Q: An arginine sits on a helix of my target, a PIN domain-containing protein from Pseudomonadota, and my starting nanobody meets both its side chain and its backbone. What else forms the interface?

Target: MNLLLDTCTFLWMIWDEPKIRPAIRKLLIDPDNTLFLSTISLWEATAKYAAGRLEIRAPGPAWRHLVEQRDAHDIRPLLLDETSVAHVETLPFVHKDPFDRLLICQAIEHGLAIVTPDDHIRRYPIKTVWE

Starting nanobody: QVQLVESGGGLVQAGGSLRLSCAASGSISDDNSMGWYRQAPGKQRELVAAISSDGYTHYADSVKGRFTISRDNAKNTVYLQMNSLKPGDTAVYYCNLHLLVDKKIYQYWGQGTQVTVSS

Co-folded model of the target and the binder:
Amino acid sequence: MNLLLDTCTFLWMIWDEPKIRPAIRKLLIDPDNTLFLSTISLWEATAKYAAGRLEIRAPGPAWRHLVEQRDAHDIRPLLLDETSVAHVETLPFVHKDPFDRLLICQAIEHGLAIVTPDDHIRRYPIKTVWE
Amino acid sequence: QVQLVESGGGLVQAGGSLRLSCAASGSISDDNSMGWYRQAPGKQRELVAAISSDGYTHYADSVKGRFTISRDNAKNTVYLQMNSLKPGDTAVYYCNLHLLVDKKIYQYWGQGTQVTVSS
């Protein structure tokens, strides 16, 4: 499966948080699956860090630490393409979070399943995975 | 092209139960989400419950533990079992469908069915 991580799932994965239950952890380490992280999720995490709303302990810049952790976990970057952005025009207004809405548009464009606990994302007619 | 037909509304005493049904006609792709919204007079339409085609469910806090959403994919039908009804549940209940076809999400609404809960 081609899997797109939301921001919180990525952070919990690199922090080895128990909020990722064994079944989801098994999914994330399965070599038959390919993991993606959107540049939008990096932007979201970096912006929260800069605003003091997210703690990231690293010797250098927080954004570099996040990229290094992404690469260390064999997670591929997913750039925000214009064709993904175009889907916003027809995306139902289930909720207001612009990061979630863009992530959903990328999942639609690229045929990805989103690994997320977020009830708002899971209400869209897209593939989602969580336990 | 897709039509939603609700049924099962009516008048019931507080503490009673009703079961709403919504049948979807037309071509329904596997990537869909169905749900129930309600609108009381003078209030905005609010989500009550939703269910994805793979069975993931979501409920508004005000109905958790009292209402159960379910679906029959063979009939393209969604159900809302409403137990322990309260006068505050009085509203027009609307069926909703979100359908993903060819990278576009289409939204459909039913005409609504009245639910009235008397004290």

A: That arginine is target R123, numbering each chain sequentially rather than by an antibody scheme. Binder S33, L47 and H58 surround it, CDR3 covers target P92, I108, E109 and P125, and binder D31 pairs with target K127. All structures and outcomes here are predictions, with no measurements behind them.

Q: Can I make the binder mutation S33→T in CDR1 without losing binding?

A: Yes, predicted binding improves, making this the incumbent, the best design so far. Threonine keeps the hydrogen bond to target R123's backbone and adds packing against that residue, probably through its extra methyl.

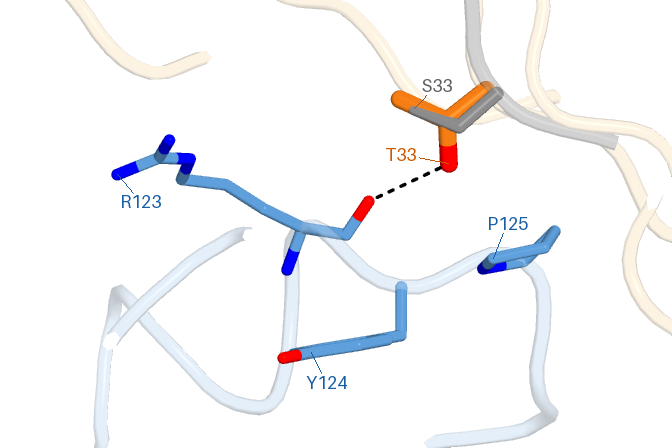
S33→T beside target R123, Y124 and P125, with the old side chain gray, the new one orange and target residues blue. Dashes in these pictures mark polar contacts in a single prediction; the text follows the consensus of the predictions, so the two can differ.

Q: Is the effect of H58→G in CDR2 positive, negative or null?

A: Strongly negative, as predicted. Histidine hydrogen-bonds to target D119 and rests against R123. Glycine has no side chain to do either, and no reliable pose emerges.

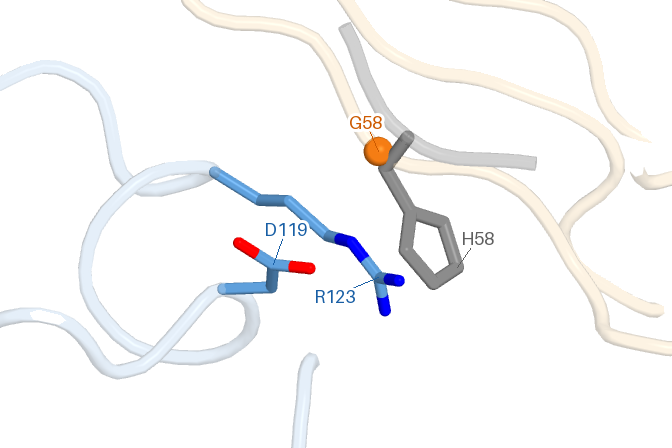
H58→G beside target D119 and R123.

Q: Is L100→F in CDR3 expected to enhance or reduce affinity?

A: It is expected to reduce it sharply. Leucine lies against target I108 and P125. The ring may be too bulky there, though the variant cannot be placed with confidence.

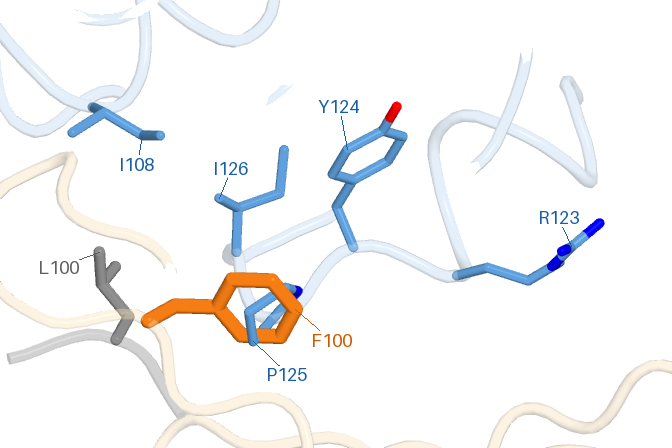
L100→F overlaid on the earlier pose, near target I108, P125 and I126.

Q: Would T33→N, S52→Y, T57→S and L99→N, spanning all three CDRs, bind less well than the incumbent?

A: Yes, far less well in the model, with no dependable pose. The threonine against target R123 goes, while the other three positions only graze the target beforehand. No single mutation can be blamed.

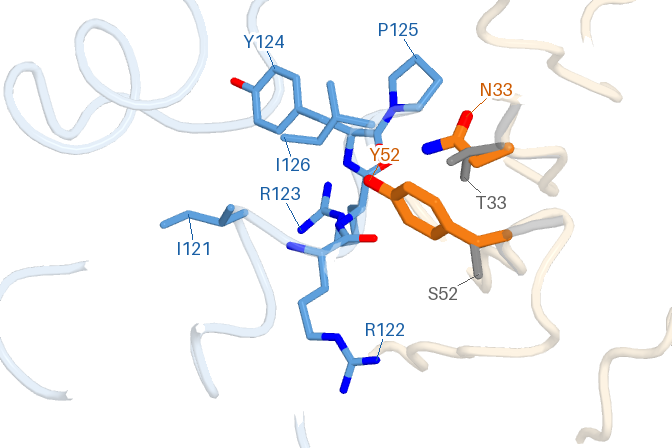
T33→N and S52→Y overlaid on the earlier pose, near target R122 and R123.

Q: Tell me whether D31→L in CDR1, with H98→S and K103→R in CDR3, leaves binding better or worse.

A: Worse, by prediction. L31 trades the salt bridge to target K127 for packing on I126 and K127. S98 keeps target P92 but loses P125. R103 reaches target G111, giving up lysine's bonds to H87 and E109.

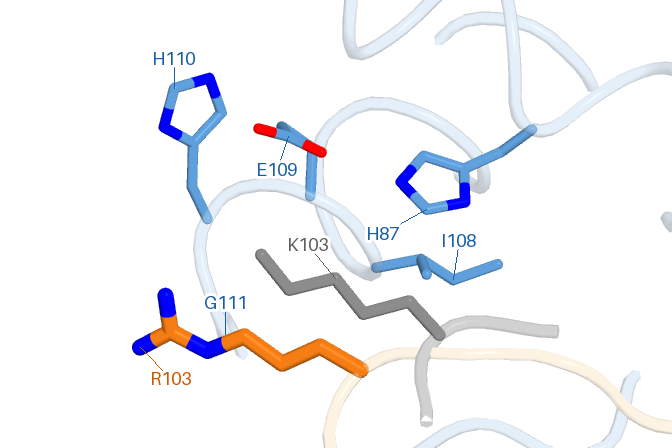
K103→R beside target H87, E109 and G111.

Q: Does K103→R alone bind more tightly than the incumbent?

A: No, it is modelled to bind much less tightly. Arginine keeps the salt bridge to target E109 but loses the hydrogen bond to its backbone, a small change that hardly explains so large a drop.

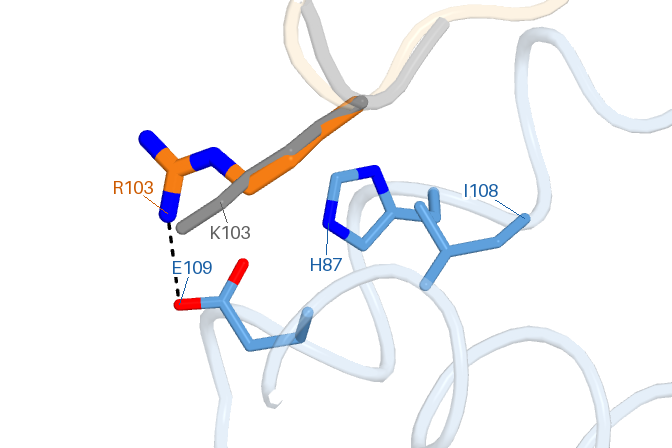
K103→R beside target H87, I108 and E109.

Q: Can I combine D31→L, H58→G, H98→S and K103→R without losing binding?

A: Yes, binding is expected to improve, and all four join the incumbent. The pose shifts: L31 meets target I126 and K127, S98 touches P92, and R103 bonds to E109's backbone beside G111. Binder T33, L47 and S52 gain packing on target P125, V94 and R123, respectively.

Only H58→G separates this round from the triple mutant, so a mutation that hurts alone helps here. Removing histidine's hold on target D119 may let the binder settle where the other three fit.

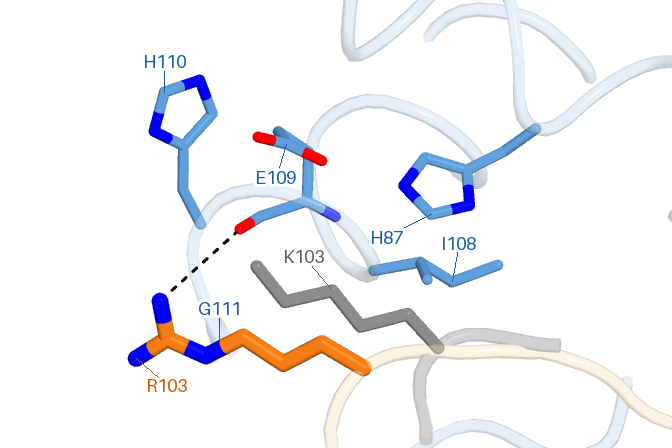
K103→R beside target E109, H110 and G111.

Q: Is the effect of L31→S, T33→S and R103→K positive, negative or null?

A: The computed effect is strongly negative. S31 loses leucine's packing on target I126 and K127, and binder Y56 leaves target R123. S33 keeps its contacts and K103 regains target H87, so lost packing is a plausible cause, though not an isolated one.

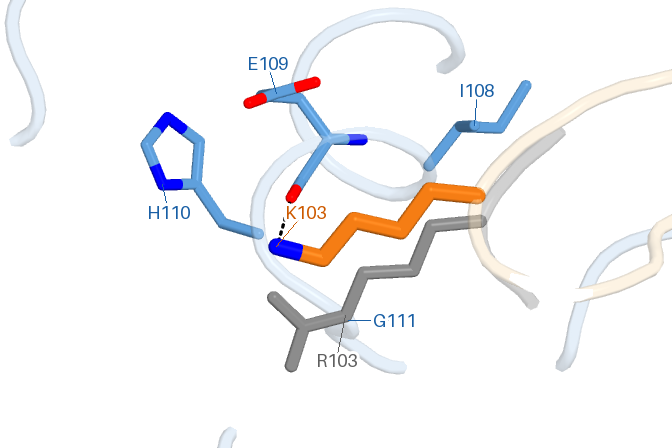
R103→K beside target I108, E109 and G111.

Q: Should T33→I, S52→N, S98→L and I105→R enhance or reduce affinity?

A: A large reduction is expected, and the pose is uncertain. Position 33 loses its hydroxyl, and a charge replaces CDR3's isoleucine against target T90, I108 and P125. The changes facing target R123 and P92, at 52 and 98, could also contribute.

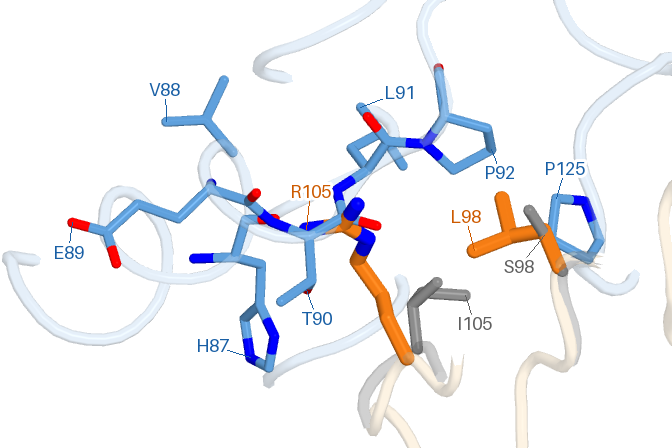
I105→R and S98→L overlaid on the earlier pose, near target T90, P92 and P125.

Q: Would L31→W, L100→H, R103→I and I105→T bind less well?

A: Yes, predicted binding is far weaker, with no trustworthy placement. Three aliphatic side chains covering target I108, P125 and I126 become bulkier or more polar, which may spoil their fit. The arginine bonding to target E109 also goes.

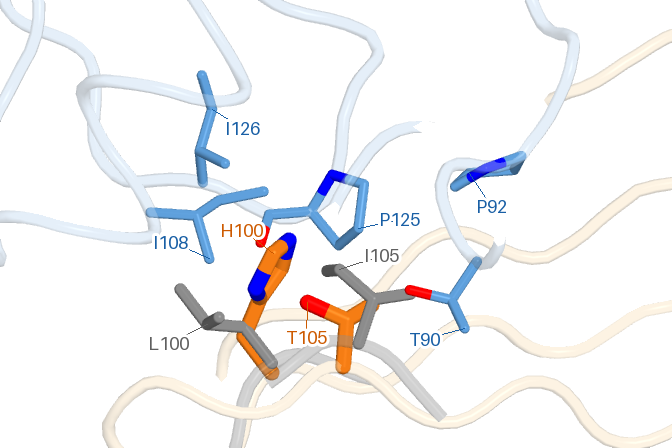
I105→T and L100→H overlaid on the earlier pose, near target T90, I108 and I126.

Q: Does G58→K, with K104→R and Q107→N in CDR3, leave binding better or worse?

A: Much worse, as modelled. K58 touches target V94 but brings positive charge near R123, suggesting repulsion. R104 still only brushes target I108, N107 keeps the bond to T90 but loses P92, and binder R103 loses its bond to target E109.

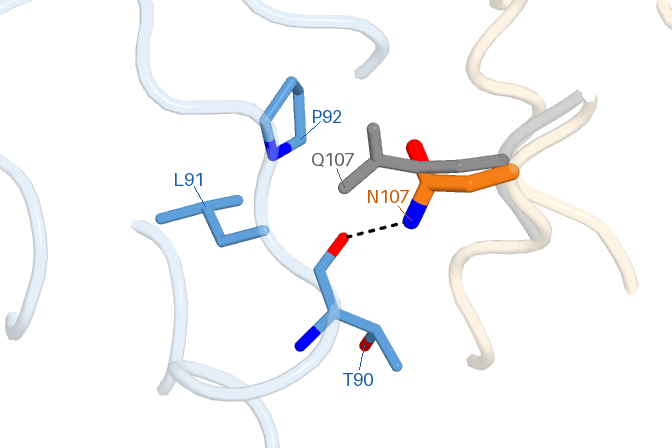
Q107→N beside target T90, L91 and P92.

Q: Does the variant with T57→S, L99→E and Q107→N bind more tightly?

A: Yes, more tightly by prediction, and it becomes the incumbent. S57 keeps its backbone bond to target R123, E99 skims target P125, and the shorter N107 still bonds to target T90's backbone while leaving P92. These contacts do not explain the gain.

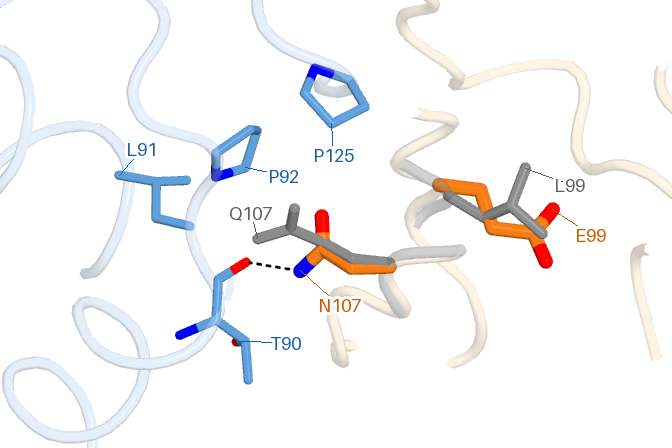
Q107→N and L99→E beside target T90, P92 and P125.

Q: Can I order T33→I without worrying about binding?

A: No, predicted binding drops. Isoleucine touches target V94, R123 and P125 but loses the hydrogen bond to R123's backbone. The hydroxyl seems worth more than extra nonpolar surface.

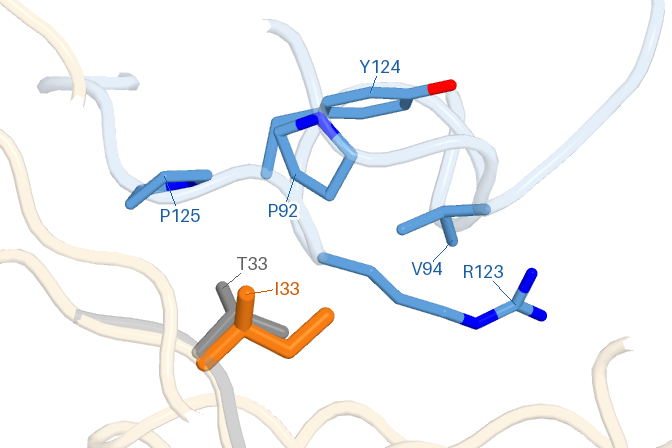
T33→I beside target V94, R123 and P125.

Q: Is the effect of I105→L positive, negative or null?

A: About null in the model, so the incumbent stays. Leucine keeps target T90 and I108 and adds L91, suggesting that either aliphatic shape fits.

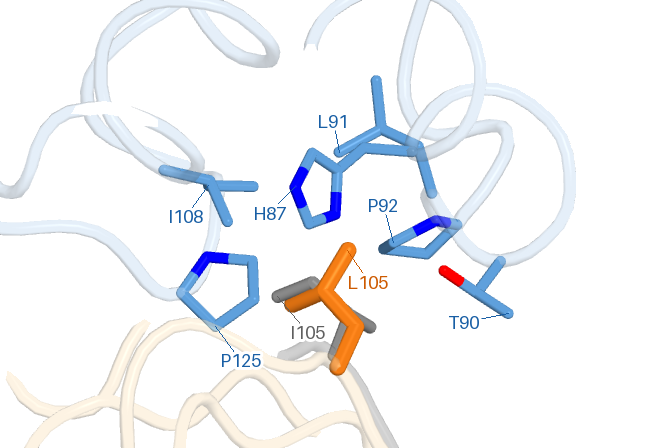
I105→L beside target T90, L91 and I108.

Q: Are Y56→R and S57→T in CDR2, with S98→Y and L100→F, expected to enhance or reduce affinity?

A: They are expected to reduce it greatly. Y56 lies across target D119, R122 and R123 and hydrogen-bonds to R122, whereas arginine puts like charges together. F100 loses target I126, and binder I105 and N107 leave target T90. T57 and Y98 keep their contacts. The individual costs cannot be separated.

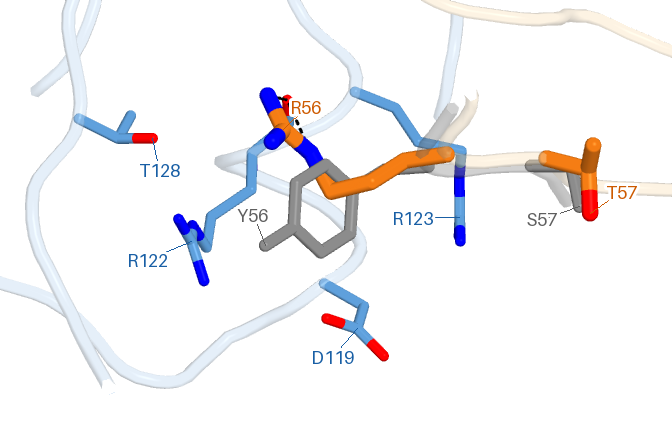
Y56→R and S57→T beside target D119, R122 and R123.

Q: Would S98→M bind less well than the incumbent?

A: Yes, less well, as computed. Methionine reaches beyond target P92 to V94 and P125, but binder L47 and T33 lose those two partners, and L31 leaves target I126. The longer side chain seems to displace its neighbours.

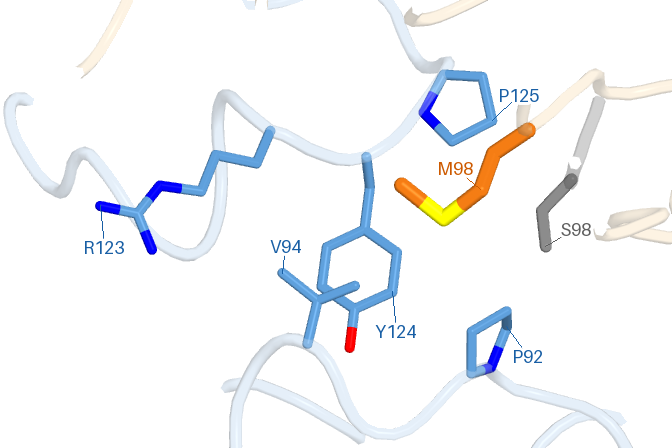
S98→M beside target P92, V94 and P125.

Q: Tell me whether L31→A, A50→S and L100→T leave binding better or worse.

A: Far worse, by prediction. A31 still touches target I126. In CDR2, S50 swaps packing on target V94 for a hydrogen bond to R123, while T100 swaps target I126 for a bond to P125's backbone. Binder Y56 and S57 lose target R123. The new polar bonds apparently fail to repay these losses.

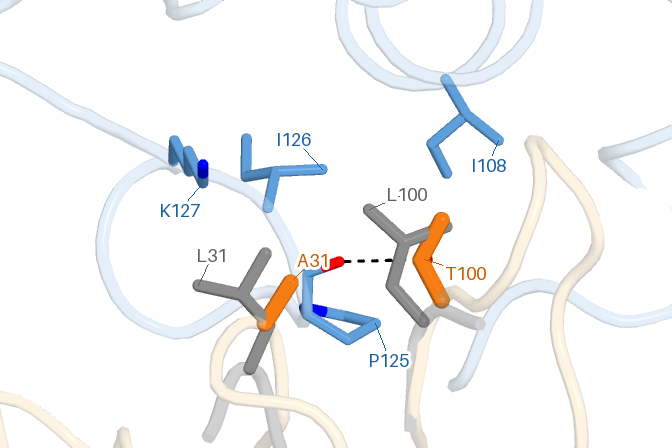
L100→T and L31→A beside target I108, P125 and I126.

Q: Which design comes out best?

A: The one carrying D31→L, S33→T, T57→S, H58→G, H98→S, L99→E, K103→R and Q107→N. It is predicted to bind far better than the start, with a confidently modelled interface.

Final nanobody: QVQLVESGGGLVQAGGSLRLSCAASGSISDLNTMGWYRQAPGKQRELVAAISSDGYSGYADSVKGRFTISRDNAKNTVYLQMNSLKPGDTAVYYCNLSELVDRKIYNYWGQGTQVTVSS

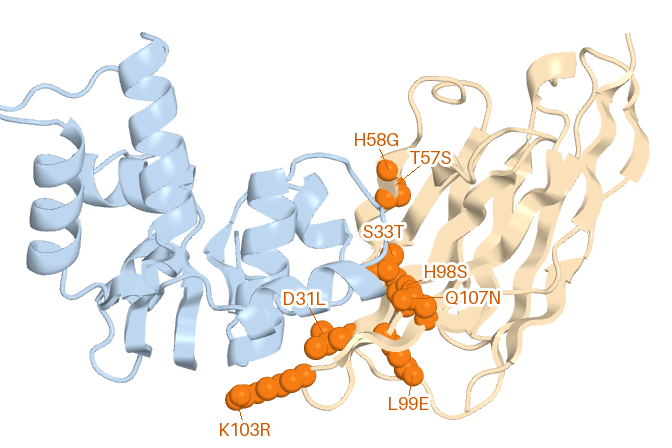
The whole final complex, target pale blue and binder pale orange, with side chains that differ from the start as orange spheres.

Q: What does this target want from a binder?

A: Around target R122 and R123, the predictions favor threonine at binder 33 for hydrogen bonding plus packing, tyrosine at 56, and a backbone bond from 57. They favor aliphatic side chains at binder 31, 100 and 105 over target I108 and I126, nonpolar L47 and A50 against target V94, and an amide at 107 reaching target T90. Small residues at 58 and 98 work in company with L31 and R103, although G58 and R103 each hurt alone.

They disfavor phenylalanine at 100, methionine at 98 and isoleucine at 33. Less certainly, because those mutations come in groups, they argue against positive charge at 56 or 58, near the target's arginines, and against polar replacements for the nonpolar contacts.